Scientist: The target is a cupin domain-containing protein from Nitrososphaerota: MGVKVWRWGSKEWKDVDEGIRRKVVATVEGCMIAVYEIKKGAKVPMHNHPEMQMGVIIEGKGMFRTGGGDVTLVKGDSYSLDSGEYHEFEALEDCIVVDLFIPAREDFKKEVKEPDLII

The starting antibody Fv, numbered sequentially along each chain, is: VH: EVQLVESGGGLVQPGRSLTLSCGASGFTVRENIMHWVRQAPGKGLEWVSGITAYTGKTGYADSVKGRFIISRDNAKNSLYLHMRSLTAEDTALYYCAKTKYGYESSGGHFLYWGQGTLVTVSS VL: QSVLTQPPSVSAAPGQKVAISCSGSTSDLEIVAFSWYQQFPGTAPKLLLYDNNKRPSGIPDRFSGSKSGTSATLGITGLQTGDEAVYFCSTVDLKGGYILFGGGTKLTVL

Co-folded model of the target and the binder:
């Protein structure tokens, strides 16, 4: 009952690789929100995971490479990746990307903290 | 601890059907990407089929496509391989395998394997 | 369809080092990672390396891996008689949706 709030300013960035950092913003039982900042030219290399993923490009331009083909995405575009789908993302410009994982990424759970506020 | 136990292998005539089972413990099958891999006697490894977590999308090697069906039973925490129209080329030890959780790379990296169940297709 | 080619066998003396190659047939393999498996007779394969060069818990650091273009290499130093086994490379064929294995390399320690 009410709203749980995770304040952006209270979350710490984790360096994932050169030019790539992630902030796990919020989680509930069935999903997790994470934000990636990916500098131009950096890649999240080809990988998969059991969790389904949806996302939106908040800033910049990037390319997904998958077994089903490649696609360029721009600010405002959304995407989804089914469980086990191999994907690579390359930032063609500096990118800010918001990802939703369904269910919550088990390997990221310790990166998120308790809500800052419950109203 | 993760354990995978295959069963259901045996001697079968060409053209017949057989169902293999893989009982899993230490993890939930529905929450993991699961695979069947086979090895003909004295030969190398061949990926046969996989099923994704949650949505349960399936994939098959060309050599078995249309003849084999992978499935799972969440209540029994088990994986199955339903094999139809068997030929001598299907003679192999069949492994159930599980990928690593929390991925950073492409490529199959099967951390957990069962001990296998032998299928012999012979007249 | 992509093919992974390994030499059928290699040999070296105890204490020496060896490299086992895995050559991919298509340029699509430039963007995928490789894994390696060790198999002793009568046992299931064991994951030895993943993500080209990462070791699962319990694998000693004398096992190493690398990738160059579409090819991968498994390196083993300080060879022991207990390393005598068959070694398989593996990756994914993204366009076909298949998991690929090389034909395997039998290591003999003499």
């Amino acid at each position: 009952m009410g709203v749980k709030v995770w304040r952006w300013g209270s979350k710490e960035w984790k360096d994932v690789d050169e030019g790539i950092r992630r902030k796990v913003v919020a989680t509930v039982e069935g999903c997790m929100i994470a934000v990636y900042e990916i500098k131009k030219g950096a890649k999240v290399p080809m990988h998969n995971h059991p969790e389904m993923q949806m996302g939106v490009i908040i800033e910049g331009k990037g390319m997904f490479r998958t077994g089903g083909g490649d696609v360029t995405l721009v600010k405002g575009d959304s995407y989804s990746l089914d469980s086990g789908e191999y994907h690579e993302f390359e930032a063609l410009e500096d990118c800010i990307v918001v990802d939703l994982f369904i269910p919550a990424r088990e390997d990221f759970k310790k990166e998120v903290k308790e809500p800052d506020l419950i109203i | 601890e993760v354990q995978l136990v295959e069963s259901g292998g045996g001697l079968v005539q060409p053209g017949r059907s057989l169902t293999l089972s893989c009982g899993a413990s230490g993890f939930t099958v529905r929450e993991n990407i699961m695979h069947w891999v086979r090895q003909a006697p004295g030969k190398g490894l061949e990926w046969v089929s996989g099923i994704t977590a949650y949505t349960g999308k399936t994939g098959y090697a060309d050599s078995v496509k249309g003849r084999f069906i992978i499935s799972r039973d969440n209540a029994k925490n088990s994986l199955y391989l339903h094999m139809r129209s068997l030929t001598a080329e299907d003679t192999a030890l069949y492994y159930c395998a599980k990928t690593k959780y929390g991925y950073e790379s492409s490529g199959g990296h099967f951390l957990y394997w069962g001990q296998g169940t032998l299928v012999t297709v012979s007249s | 369809q992509s093919v992974l080619t390994q030499p059928p066998s290699v040999s070296a003396a105890p204490g020496q080092k060896v490299a086992i190659s895995c050559s991919g047939s298509t340029s699509d393999l430039e963007i995928v990672a490789f894994s390696w498996y060790q198999q002793f007779p009568g046992t299931a394969p064991k994951l030895l390396l993943y993500d080209n060069n990462k070791r699962p818990s319990g694998i000693p650091d004398r096992f190493s891996g690398s990738k160059s273009g579409t090819s991968a290499t498994l390196g083993i130093t300080g060879l022991q008689t207990g390393d005598e086994a068959v070694y398989f490379c593996s990756t994914v064929d993204l366009k076909g949706g298949y998991i690929l294995f090389g034909g395997g390399t039998k290591l003999t320690v003499l």

Colleague: All structures and outcomes here are computed predictions, with no binding measurements behind them.

Scientist: What does the first step, heavy p.Tyr101Trp/light p.Leu94Phe, do?

Colleague: Predicted binding is stronger, making this the incumbent, our best design so far. Heavy Trp101 gives up tyrosine's hydrogen bonds to target Glu51 and the Glu106 backbone, and lies against Asn48, His49 and Pro50. Light Phe94 keeps leucine's contacts with target Met46 and Tyr86, adding Arg65, Thr66 and Gly67. Heavy Ser106 also shifts its backbone hydrogen bond from target Met46 to Asn48. Broader aromatic surfaces may suit these loops, though neither mutation is tested alone.

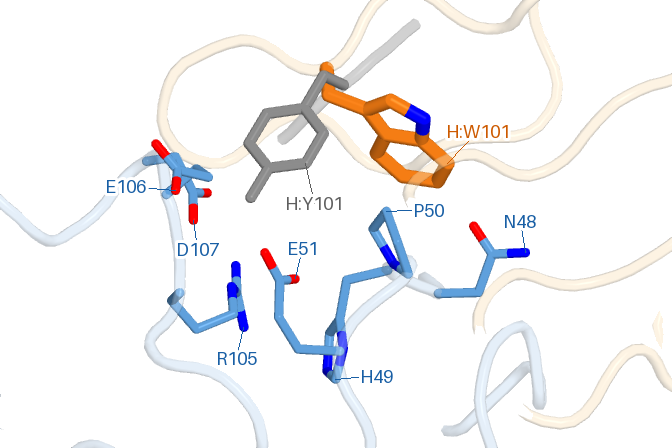
Heavy p.Tyr101Trp near target Asn48, His49, Pro50 and Glu51, with the old side chain gray, the new orange and target residues blue. These views use one predicted model apiece and draw its polar contacts as dashes; the text goes by what most predictions agree on, which may be fewer bonds.

Scientist: How about heavy p.Lys57Leu/light p.Val32Ile?

Colleague: That is expected to reduce affinity sharply, so the incumbent stays. Beforehand, heavy Lys57 has no stable target contact and light Val32 touches target Met46. The mutant cannot be placed reliably, leaving the cause unclear.

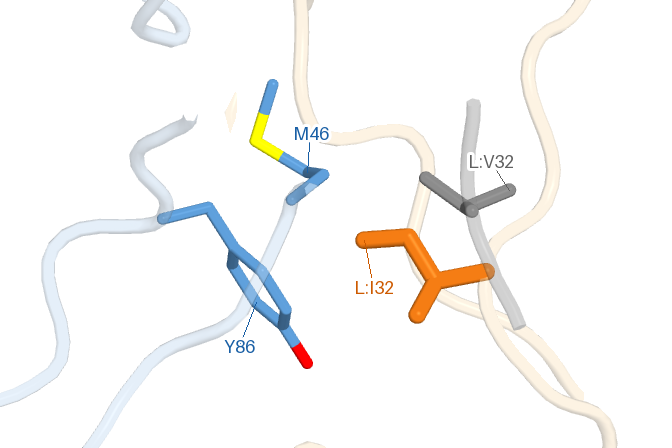
Light p.Val32Ile with target Met46 and Tyr86.

Scientist: What happens with heavy p.Ser105Tyr/p.Gly107Leu, in CDR-H3?

Colleague: The pair is predicted to strengthen binding and is carried forward. The small original residues only graze the target. Heavy Tyr105 now meets target Val16, Tyr36, Val44, Pro45 and His47, hydrogen bonding to Arg22 and Tyr36, while heavy Leu107 covers target Met46, His47 and Tyr86. Nearby, heavy Trp101 gains hydrogen bonds to target Asn48 as heavy Ser106 loses its own, and heavy Glu104 forms a salt bridge with target Lys14. Filling underused space probably contributes.

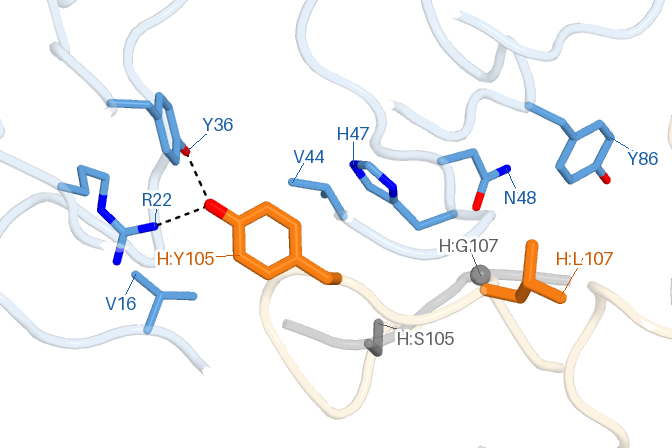
Heavy p.Ser105Tyr/p.Gly107Leu near target Tyr36, His47 and Tyr86, with the old binder overlaid on the new pose.

Scientist: And heavy p.Tyr105His/light p.Lys95Arg?

Colleague: This is expected to enhance affinity and becomes the incumbent. Heavy His105 retains the hydrogen bond to target Tyr36 and most of tyrosine's packing, but lets go of Val16 and Arg22. In CDR-L3, where lysine only brushes target Gly67, light Arg95 forms a salt bridge with target Asp70 and a hydrogen bond to the Thr66 backbone. Arginine's broad charged group may suit this spot, although its contribution cannot be separated from histidine's.

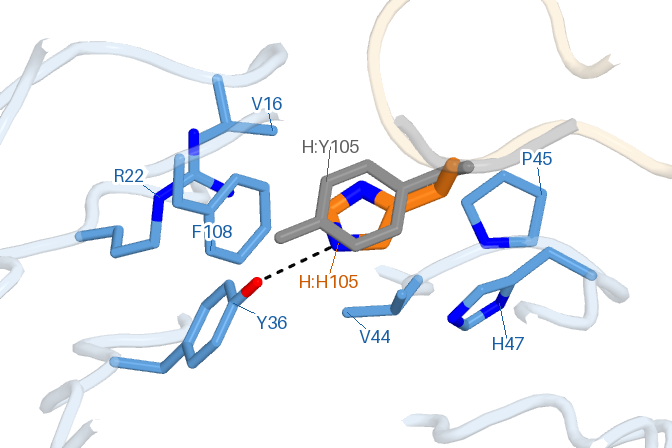
Heavy p.Tyr105His among target Tyr36, Val44, Pro45 and His47.

Scientist: What follows from light p.Ile31Met/p.Arg95Glu?

Colleague: Predicted binding is much weaker, and both are dropped. In CDR-L1, Met31 keeps isoleucine's contact with target Met46 and adds Arg65. Light Glu95 loses the links to target Thr66 and Asp70, and heavy Leu107 slips off target Met46. Offering an acid to an aspartate in place of its positive partner is a plausible cost.

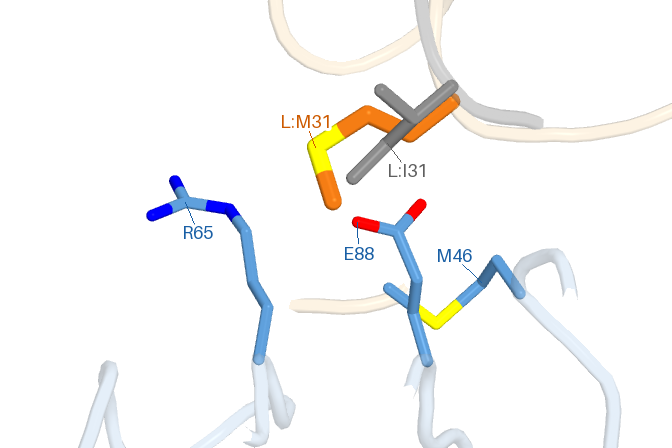
Light p.Ile31Met beside target Met46, Arg65 and Glu88.

Scientist: How does heavy p.Trp101Leu/p.Gly108His fare?

Colleague: It is predicted to weaken binding, so the incumbent holds. Heavy Leu101 still touches target Pro50 but loses Asn48 and His49, and its side chain cannot hydrogen bond. Heavy His108 makes only glancing contacts, without glycine's backbone hydrogen bond to target Asn48. Both changes appear to loosen the hold on that asparagine.

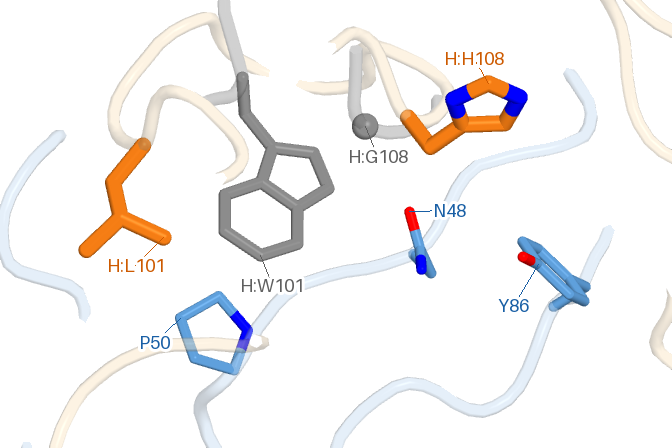
Heavy p.Trp101Leu/p.Gly108His near target Asn48, Pro50 and Tyr86, with the old binder overlaid on the new pose.

Scientist: What about heavy p.His109Tyr/light p.Ile31Arg?

Colleague: Expected affinity is essentially unchanged, and the incumbent stays. Neither residue at heavy 109 engages the target consistently. Light Arg31 trades contact with target Met46 for Arg65 and a salt bridge to Glu88, but sits near the target's positive Lys43 and Arg65. Attraction and repulsion may cancel.

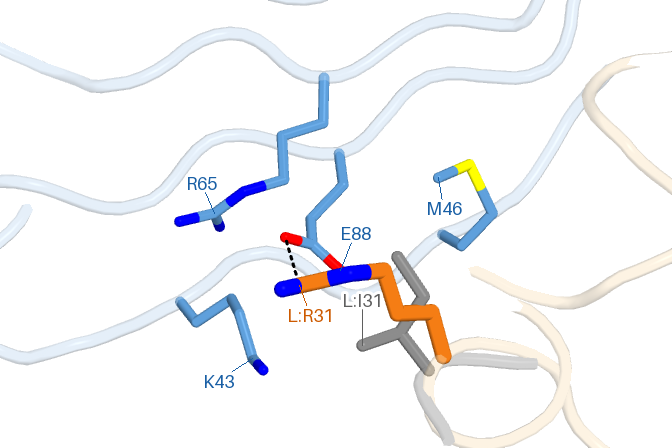
Light p.Ile31Arg among target Lys43, Met46, Arg65 and Glu88.

Scientist: Suppose the step is heavy p.Tyr54Ile/light p.Ile31Val?

Colleague: A large reduction in affinity is expected, so neither is kept. In CDR-H2, Tyr54 rests against target Pro50 and Pro103, whereas isoleucine finds no lasting contact. Neighbouring heavy Thr55 loses its hydrogen bond to target Asp82, and light 31 switches from target Met46 to Arg65. Aromatic rings stack well against proline, so the missing ring may matter.

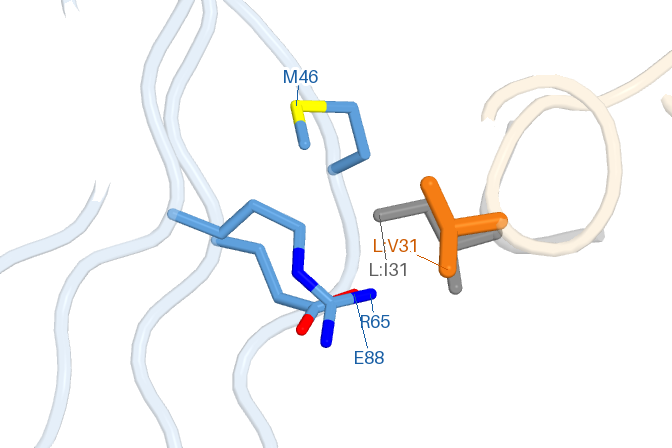
Light p.Ile31Val near target Met46, Arg65 and Glu88.

Scientist: What comes of heavy p.Trp101Thr/p.His105Ser?

Colleague: Predicted binding is weaker than the incumbent's, and the pair is set aside. Heavy Thr101 loses tryptophan's hold on target Asn48 through Pro50. Heavy Ser105 merely skims target His47, abandoning Tyr36, Val44 and Pro45. The hydrogen bond from heavy Gly108 to target Asn48 also goes. These side chains seem too short to replace the rings.

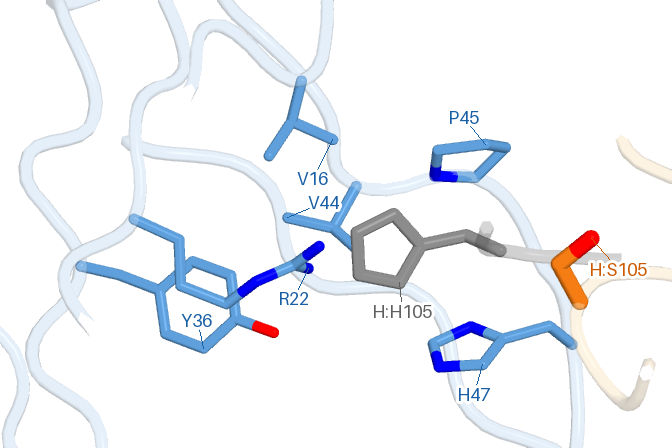
Heavy p.His105Ser with target Tyr36, Val44, Pro45 and His47.

Scientist: And heavy p.Tyr103Phe/p.Glu104Lys?

Colleague: They are predicted to weaken binding greatly and are discarded. Heavy 103 has no persistent contact either way. Heavy Glu104 forms salt bridges with target Lys14 and Arg22, despite nearby Glu111, while lysine only grazes target Val16. Heavy His105 also loses target Tyr36, and heavy Gly108 its bond to target Asn48. Reversing the charge probably unsettles this stretch of CDR-H3.

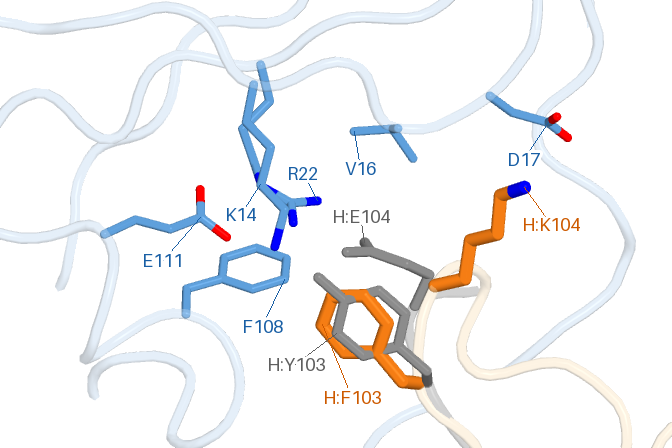
Heavy p.Tyr103Phe/p.Glu104Lys near target Lys14, Val16, Arg22 and Glu111.

Scientist: What is the effect of heavy p.Thr52Gln/light p.Phe94Ile?

Colleague: Predicted binding is far weaker, leaving the incumbent in place. There, heavy Thr52 touches target Ser83, and light Phe94 lies against target Met46, Thr66 and Tyr86. No dependable arrangement emerges for the mutant, so contacts cannot show which change is responsible.

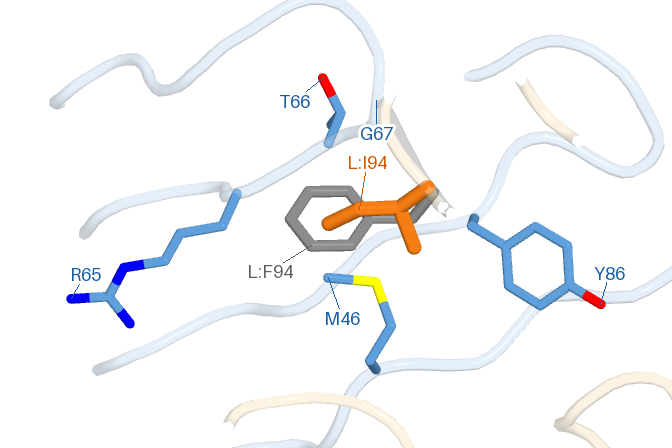
Light p.Phe94Ile with target Met46, Thr66 and Tyr86.

Scientist: How about heavy p.Glu104Ile/light p.Phe94Leu?

Colleague: This should reduce predicted affinity substantially, and it is not adopted. Heavy Ile104 touches target Pro45 but cannot replace the salt bridges to Lys14 and Arg22. Light Leu94 keeps target Met46 and Tyr86 but loses Thr66. Hydrogen bonds from heavy Thr55 to target Asp82 and from heavy His105 to target Tyr36 disappear too. Lost charge pairing and thinner packing may both contribute.

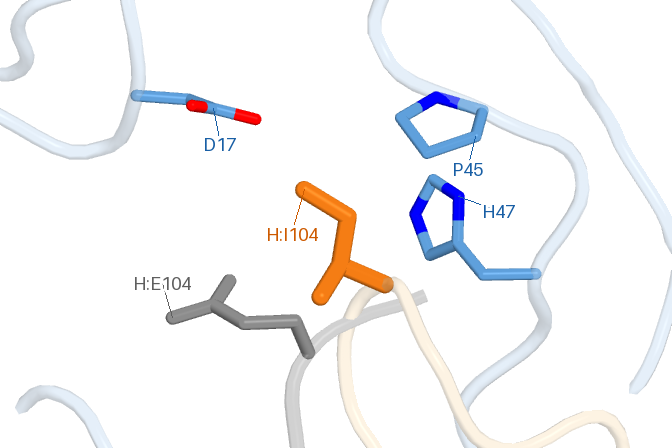
Heavy p.Glu104Ile near target Asp17, Pro45 and His47, with the old binder overlaid on the new pose.

Scientist: Where does heavy p.Tyr54Lys/light p.Arg95Tyr lead?

Colleague: To much weaker predicted binding, so the incumbent remains. The mutations remove the ring against target Pro50 and Pro103 and the charge paired with target Asp70. Either loss could matter, but the modelled complex is too uncertain to reveal new contacts.

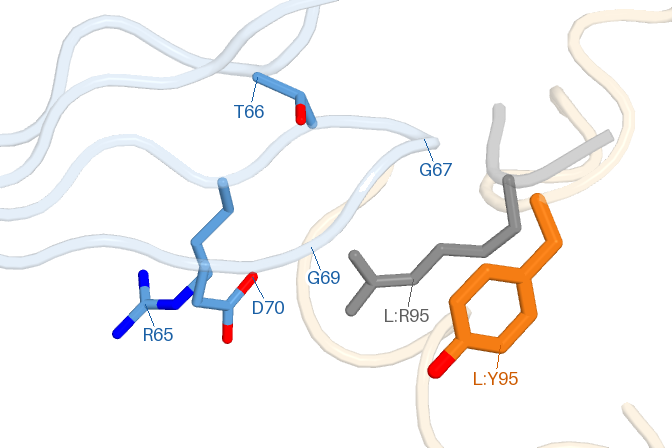
Light p.Arg95Tyr beside target Thr66, Gly67 and Asp70.

Scientist: What does heavy p.Glu104Tyr/p.Gly108Tyr do?

Colleague: It is expected to reduce affinity severely, and neither mutation stays. Heavy Tyr104 leans on target Lys14 without glutamate's salt bridges. Heavy Tyr108 reaches target Tyr86 but lacks glycine's backbone bond to Asn48, and heavy Leu107 loses target Met46. The added rings apparently cannot repay the lost polar interactions.

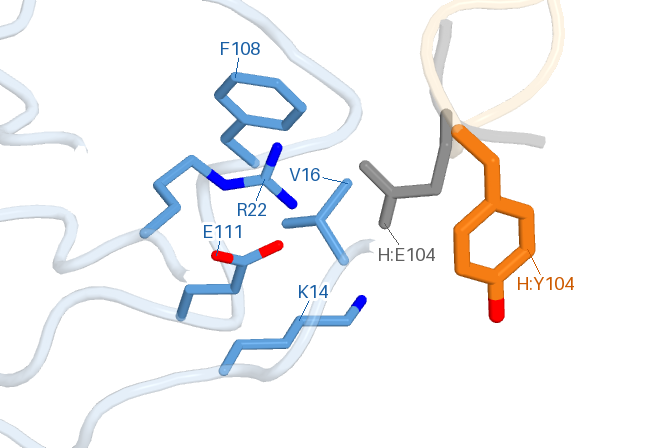
Heavy p.Glu104Tyr among target Lys14, Val16 and Arg22.

Scientist: And heavy p.Tyr54Ala/light p.Phe94Ile?

Colleague: Binding is predicted to weaken sharply, so the incumbent stands. The rings facing the target's Pro50 and Pro103 and its Met46, Thr66 and Tyr86 are gone. Lost packing is a reasonable guess, but there is no trustworthy placement to check it against.

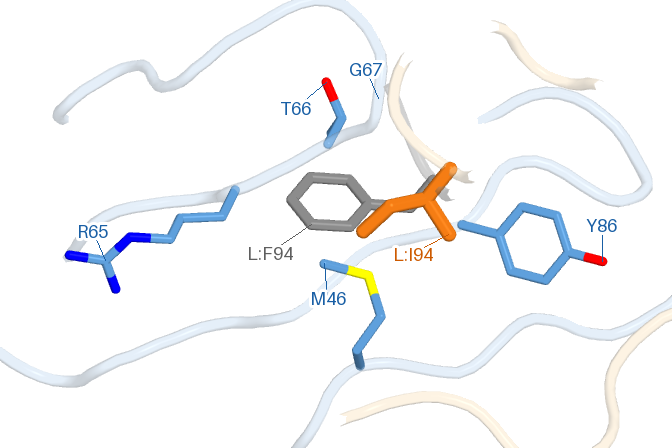
Light p.Phe94Ile near target Met46, Arg65, Thr66 and Tyr86.

Scientist: Which design is best overall?

Colleague: The one from the fourth step, carrying heavy p.Tyr101Trp/p.Ser105His/p.Gly107Leu and light p.Leu94Phe/p.Lys95Arg. Its predicted binding is far stronger than the starting antibody's, and its interface is confidently modelled. Its sequence is: VH: EVQLVESGGGLVQPGRSLTLSCGASGFTVRENIMHWVRQAPGKGLEWVSGITAYTGKTGYADSVKGRFIISRDNAKNSLYLHMRSLTAEDTALYYCAKTKWGYEHSLGHFLYWGQGTLVTVSS VL: QSVLTQPPSVSAAPGQKVAISCSGSTSDLEIVAFSWYQQFPGTAPKLLLYDNNKRPSGIPDRFSGSKSGTSATLGITGLQTGDEAVYFCSTVDFRGGYILFGGGTKLTVL

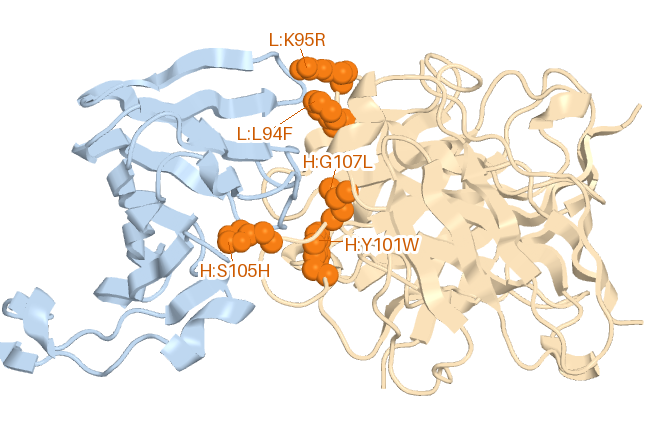
The final complex, with the target pale blue, the binder pale orange and side chains differing from the start as orange spheres.

Scientist: So what does this target want from a binder?

Colleague: The predictions favor broad coverage of the target's Pro45 to Pro50 loop and Tyr86, though every step pairs mutations, so individual preferences are inferences. In the heavy chain, they favor tryptophan at 101 against target Asn48 through Pro50, a hydrogen-bonding ring at 105 beside target Tyr36, and leucine at 107 over target Met46 and Tyr86. Aromatic rings at heavy 54 and light 94 extend that packing. Matching charges complete the interface, with heavy Glu104 facing target Lys14 and Arg22, and light Arg95 facing target Asp70.

The predictions argue against removing or reversing those charges, replacing those rings with non-aromatic side chains, or putting bulk at heavy Gly108. Nor does a new salt bridge promise a gain when, as at light 31, like charges sit beside it.